Biochemist: The target is FAD assembly factor SdhE: MPERLHARQPGGEPPGAPAVHAAEAARRRLRWRARRGLLENDLVMQRFFDRFGAGLSDADVAGLERLLEQPDTELLDLILRRCELAGEAASPEAQRVLEMLREA

The starting minibinder is: SDAWYFKLPKKHRDFYNSLRSFVLALTYDALEKLGLSYDDALEVADDALSKLKDVFKQHVKNGASLSASELFPIIDRITIDAIRRRMAQ

This is the structural model for those sequences.
Amino acid sequence: MPERLHARQPGGEPPGAPAVHAAEAARRRLRWRARRGLLENDLVMQRFFDRFGAGLSDADVAGLERLLEQPDTELLDLILRRCELAGEAASPEAQRVLEMLREA
Amino acid sequence: SDAWYFKLPKKHRDFYNSLRSFVLALTYDALEKLGLSYDDALEVADDALSKLKDVFKQHVKNGASLSASELFPIIDRITIDAIRRRMAQ
């Protein structure tokens, strides 16, 4: 059981596809990384990707990655408007994605 | 719907979220060792999490206490079965 609890990034990329397939693969990898087990956050992430996933810019991806550096409970507090981003986490990209999560 | 989850006491929600994290960790390990694509991993995880929801809801409905020694082996089996079904396709 202990060995089975370690989270890791999955490996592997789709076979040689045009840039469209690579972007789609990157979005699916991001969606995988965003799901971390706390149901409240996972539900918001699912709605976020369903609504916005196809249109995410590189800046949006960077913003989301910044937010995912937060512990799950901190991220939930941000989504619920119990606190605001502060310090180095408060980039314009991260704040934009946070508003999208709050809308989702 | 997920309304049932939000009606749970915090202790039950925390335990359920631990089981969810366990499913995701198992799926990640299987991907690493079996070479599944991200698409396969998402489908396996979705299948296993759906079954976890059903099992956990029934466990709570039956009035059973929270038991890691009971539930983790069940969820392990569910997740391994989901992996096997995907590999058979």

Structural biologist: Every structure and binding effect here is a prediction, presumably a reasonable guess, and none is measured.

Biochemist: What happens with N17F and R20H in the binder?

Structural biologist: Both sit in helix 2. N17 touches target L38 and hydrogen-bonds to the L39 backbone. R20 lies against target G37 and L39, hydrogen-bonds to the G37 backbone and forms a salt bridge with D42. The variant is a far poorer predicted binder, with no reliable placement on the target. Losing those polar anchors is the likely cause.

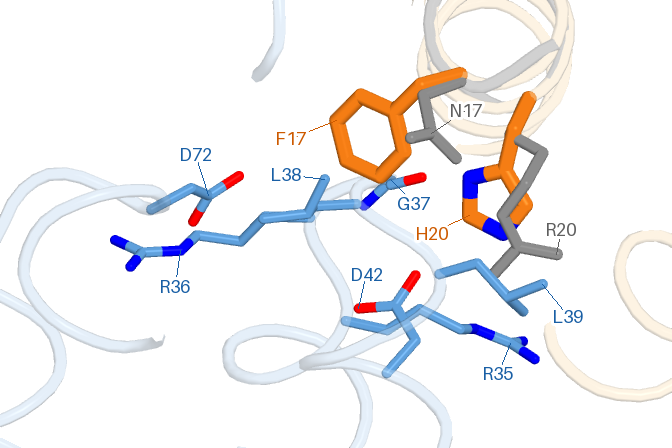
N17F and R20H overlaid on the earlier pose near target G37, L38, L39 and D42, with old side chains gray, new ones orange and target residues blue. Throughout, dashed lines are the polar contacts of just the one model drawn; some don't hold up in repeat predictions, and the text doesn't count them.

Biochemist: And R20V with D39Y?

Structural biologist: Alongside R20, this replaces D39 in helix 3, which pairs with target R28. The swaps are predicted to be very damaging. No convincing complex forms, plausibly because neither new side chain can make a salt bridge.

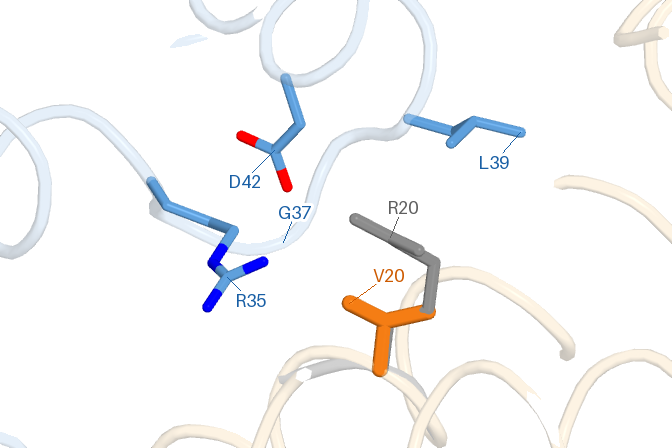
R20V overlaid on the earlier pose near target G37, L39 and D42.

Biochemist: What about Y16I and A41V?

Structural biologist: Y16 in helix 2 grazes target L39, and A41 in helix 3 rests against target W32. This is a much poorer predicted binder, with no settled position. Valine may crowd W32, and both new residues are beta-branched, which helices tend to disfavor.

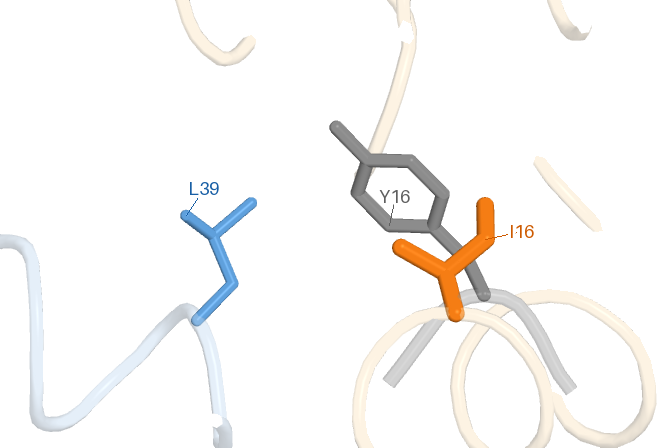
Y16I overlaid on the earlier pose beside target L39.

Biochemist: How does R20Q fare with Y38I?

Structural biologist: R20 holds the target loop around G37, while Y38 in helix 3 leans on target R29. The pair is predicted to be highly damaging and leaves the pose uncertain. Glutamine lacks arginine's charge and isoleucine lacks tyrosine's reach, so either could matter.

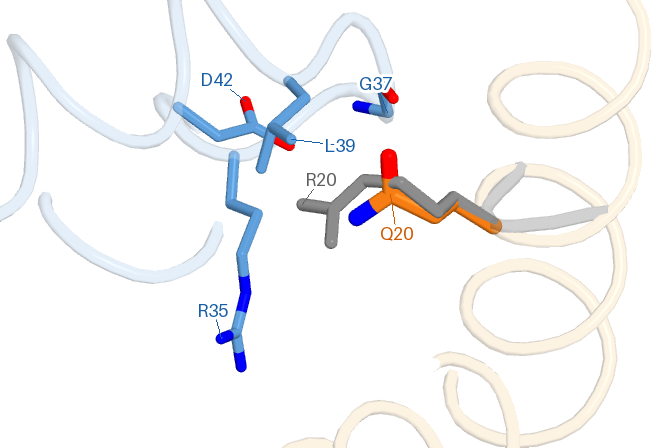
R20Q overlaid on the earlier pose near target G37 and D42.

Biochemist: And R13Y with R20M?

Structural biologist: R13, on the same helix as R20, only brushes target E40. The result is a far poorer predicted binder without a dependable pose. Methionine keeps much of arginine's length, but presumably cannot replace its polar bonds.

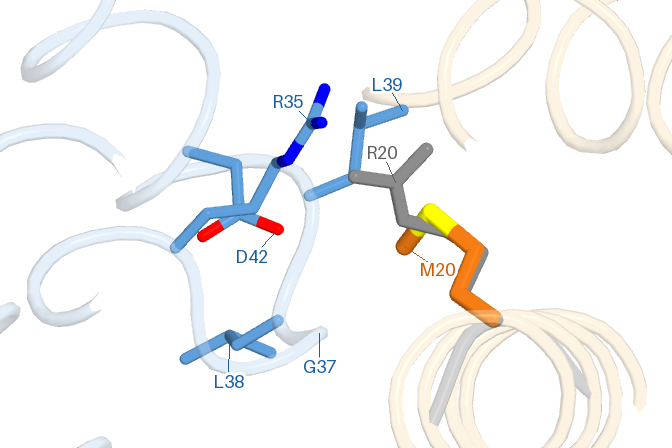
R20M overlaid on the earlier pose near target G37, L39 and D42.

Biochemist: What do Y16M and Y28R do?

Structural biologist: These helix 2 tyrosines lightly touch target L39 and W32, respectively. Replacing them is predicted to be severely damaging, and no clear pose emerges. Such faint contacts do not explain the loss.

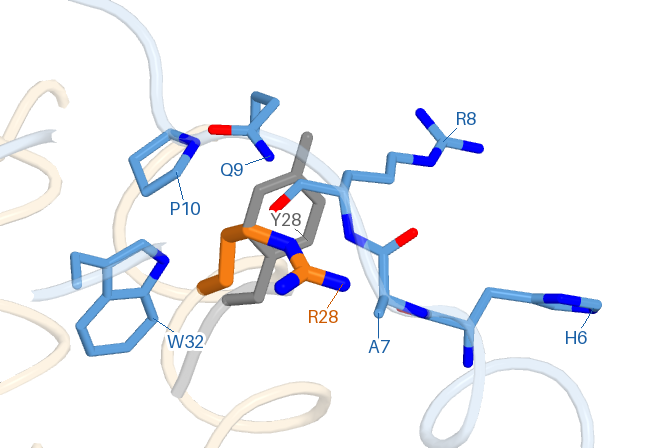
Y28R overlaid on the earlier pose near target R8 and W32.

Biochemist: How about R20S and L49N?

Structural biologist: R20 pairs with target D42, and L49 in helix 3 lies against target R35. This variant is a much poorer predicted binder and cannot be placed reliably. Serine is probably too short to bridge the gap, while asparagine gives up a nonpolar surface.

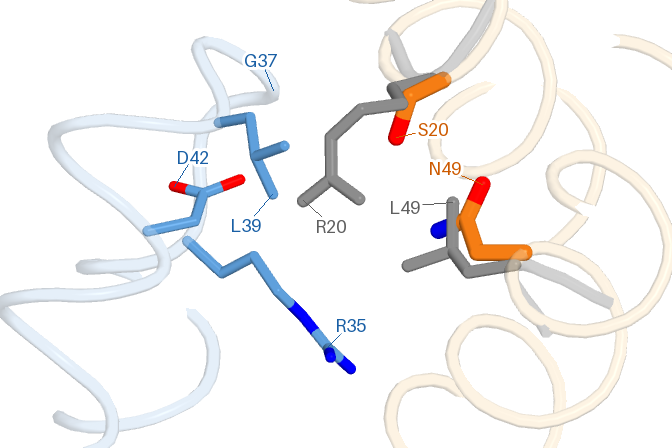
R20S and L49N overlaid on the earlier pose near target R35 and D42.

Biochemist: And F6K with A45T?

Structural biologist: F6 in helix 1 rests on target E40 and L43, while A45 in helix 3 skims target W32 and R35. This is a far better predicted binder and becomes the best design so far. K6 makes no lasting contact, T45 meets target W32, and the binder shifts. Its R20 gains a hydrogen bond to the target R36 backbone, though it nears the like-charged R35. Binder L42 also reaches R35, while binder T27 leaves W32. Threonine may fill space beside the tryptophan, but neither swap is tested alone.

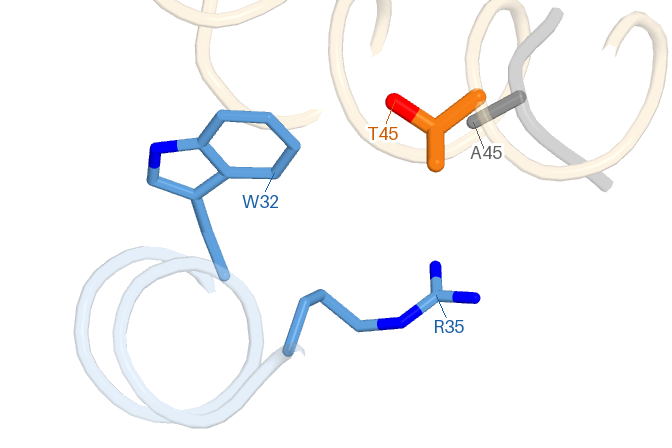
A45T beside target W32 and R35.

Biochemist: From that design, what about K6F and R86K?

Structural biologist: Neither K6 nor R86, in helix 4, steadily touches the target. Together the swaps are predicted to be very damaging. F6 regains target E40 and L43, and K86 stays out of contact. The pose moves, however, undoing the R20 bond to target R36, the L42 contact with R35 and the T45 contact with W32. Those losses may explain the drop, though their cause is unclear.

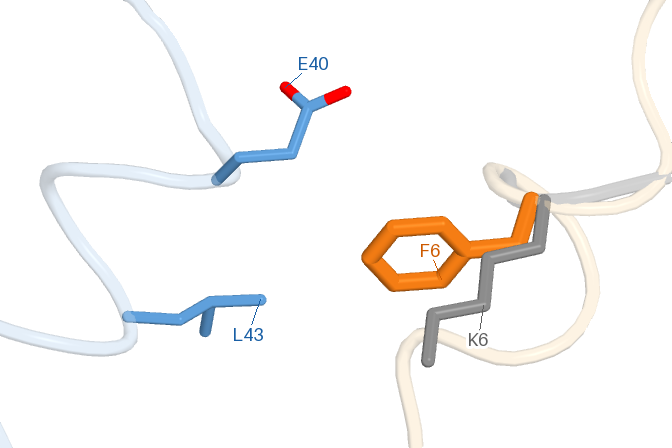
K6F near target E40 and L43, with the old binder overlaid on the new pose.

Biochemist: What happens with L24M and Y38H?

Structural biologist: L24 in helix 2 lies against target R35 and R36. Binder Y38 now touches target W32 and R29, hydrogen-bonding to the latter. The variant is a far poorer predicted binder with no trustworthy pose. A more flexible chain and a smaller ring may fit these surfaces less well.

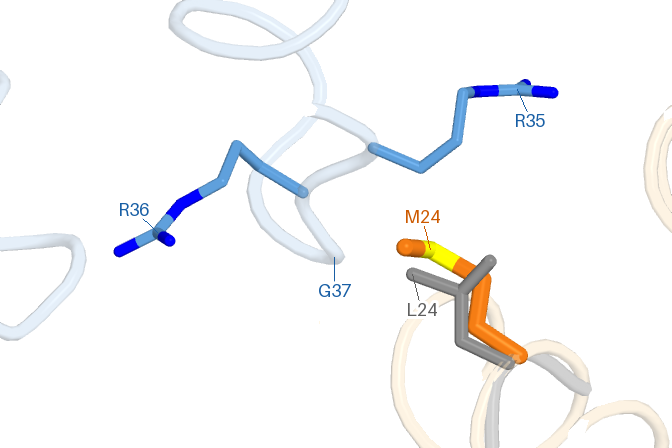
L24M overlaid on the earlier pose near target R35 and R36.

Biochemist: And L31I with T45Y?

Structural biologist: Both L31, in helix 2, and T45 sit against target W32. These swaps are predicted to be strongly damaging, leaving the placement unresolved. Tyrosine may be too bulky for the space threonine occupies.

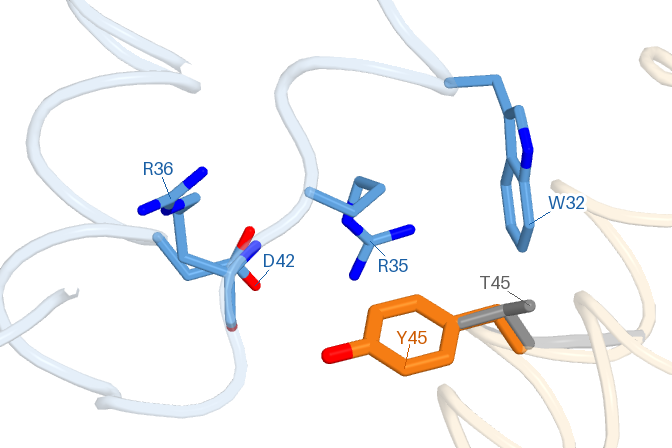
T45Y overlaid on the earlier pose near target W32 and R35.

Biochemist: How do R20W and Y38E fare?

Structural biologist: R20 bonds to target D42 and the R36 and G37 backbone, while Y38 covers target R29 and W32. This is a much poorer predicted binder, lacking a credible pose. Tryptophan probably cannot reproduce arginine's network, and glutamate removes an aromatic face.

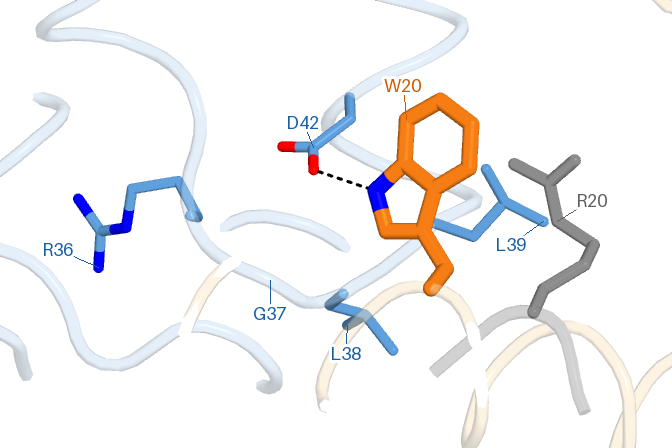
R20W near target R36, G37 and D42.

Biochemist: What about K6F with L31I?

Structural biologist: K6 has no steady partner, and L31 touches target W32. The combination is predicted to be advantageous, making it the best design so far. F6 again meets target E40 and L43. I31 keeps the contact with target W32, which binder L24 and T27 now join as binder Y28 withdraws. Better enclosure of that ring may help. Each swap also appears in a much poorer predicted binder, so its partner swap seems to matter.

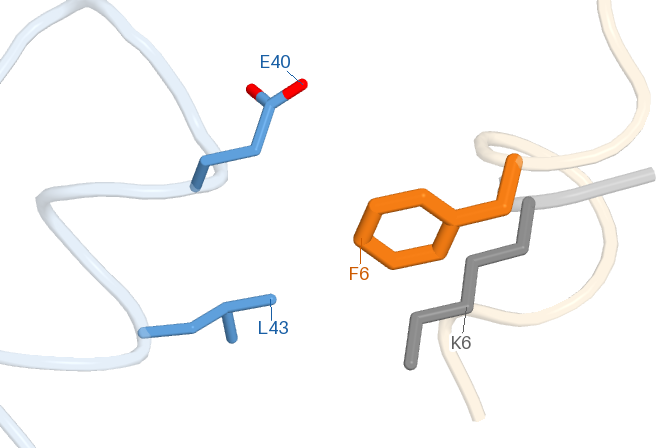
K6F beside target E40 and L43.

Biochemist: Building on that, what do D2N and R20D do?

Structural biologist: D2, in a binder loop, touches target L43, and R20 still holds the target loop and D42. The swaps are predicted to be severely damaging, with no well-defined complex. Aspartate at position 20 likely forfeits the backbone bonds and may repel target D42.

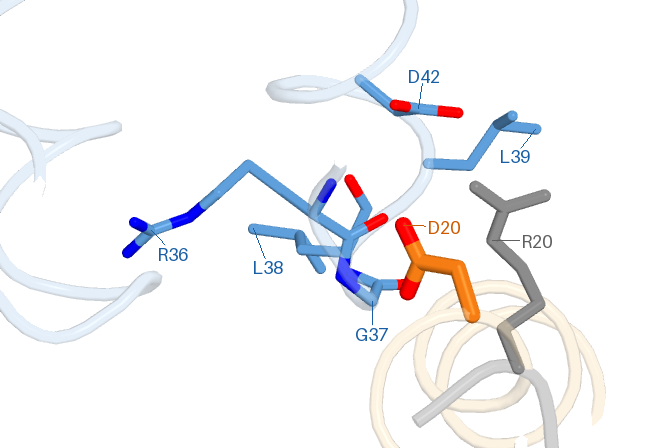
R20D overlaid on the earlier pose near target R36, G37 and D42.

Biochemist: And T27W with T45E?

Structural biologist: T27 in helix 2 rests on target W32, while T45 now only grazes W32 and R35. The variant is a far poorer predicted binder. E45 hydrogen-bonds to target W32 and forms a salt bridge with R35, but W27 hardly reaches W32. The binder shifts, and its L24 loses target W32 and R36. The new polar bonds apparently cannot make up for disturbed packing.

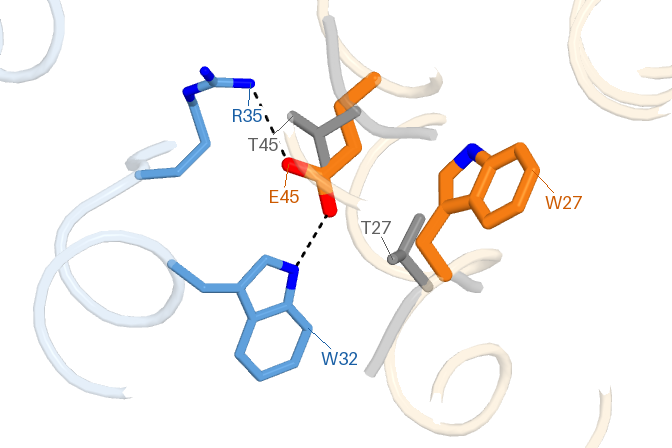
T45E and T27W near target W32 and R35.

Biochemist: How about L24K and Y38Q?

Structural biologist: L24 contacts target W32, R35 and R36, and Y38 spans target R28, R29 and W32. This pair is predicted to be very damaging, and no reliable pose remains. Lysine would bring positive charge among arginines, while glutamine probably covers less surface than tyrosine.

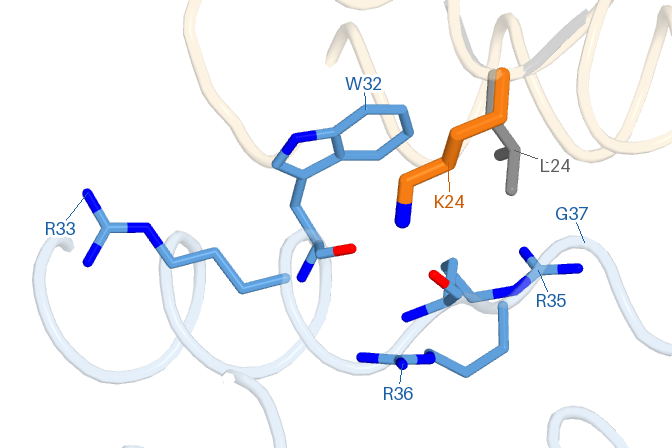
L24K overlaid on the earlier pose near target W32, R35 and R36.

Biochemist: Which design is best overall?

Structural biologist: The one carrying L31I and A45T, with F6 restored. It is a far better predicted binder than the start, and its interface is modelled with confidence: SDAWYFKLPKKHRDFYNSLRSFVLALTYDAIEKLGLSYDDALEVTDDALSKLKDVFKQHVKNGASLSASELFPIIDRITIDAIRRRMAQ

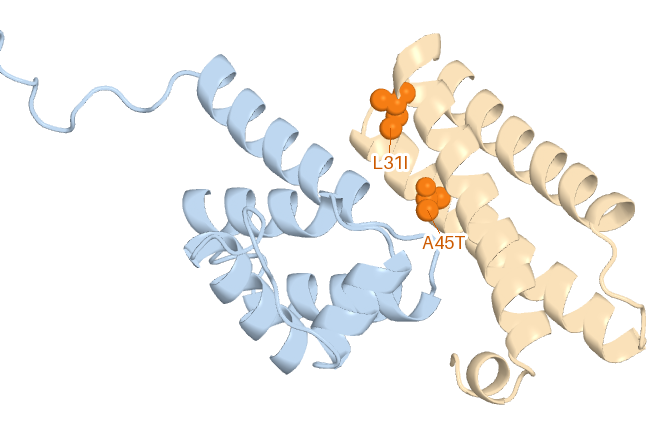
The final complex, with the target pale blue, the binder pale orange and the L31I and A45T side chains as orange spheres.

Biochemist: What does this target want from a binder?

Structural biologist: The predictions favor a snug enclosure of target W32 by binder L24, T27, I31, Y38, A41 and L42, with a modest threonine nearby at 45. They favor arginine at binder position 20, reaching target D42 and the R36 and G37 backbone, with N17 bonding to the same loop. Acidic binder D39 and D46 pair with target R28 and R35, while aromatic binder Y5 and F6 cover the target patch of L39, E40 and L43.

They argue against replacing binder R20, Y38, L24 or Y16, and against larger side chains at 27, 41 and 45 than the best design carries. Because every variant changes two residues, these preferences are inferences, with the case for keeping R20 the most consistent.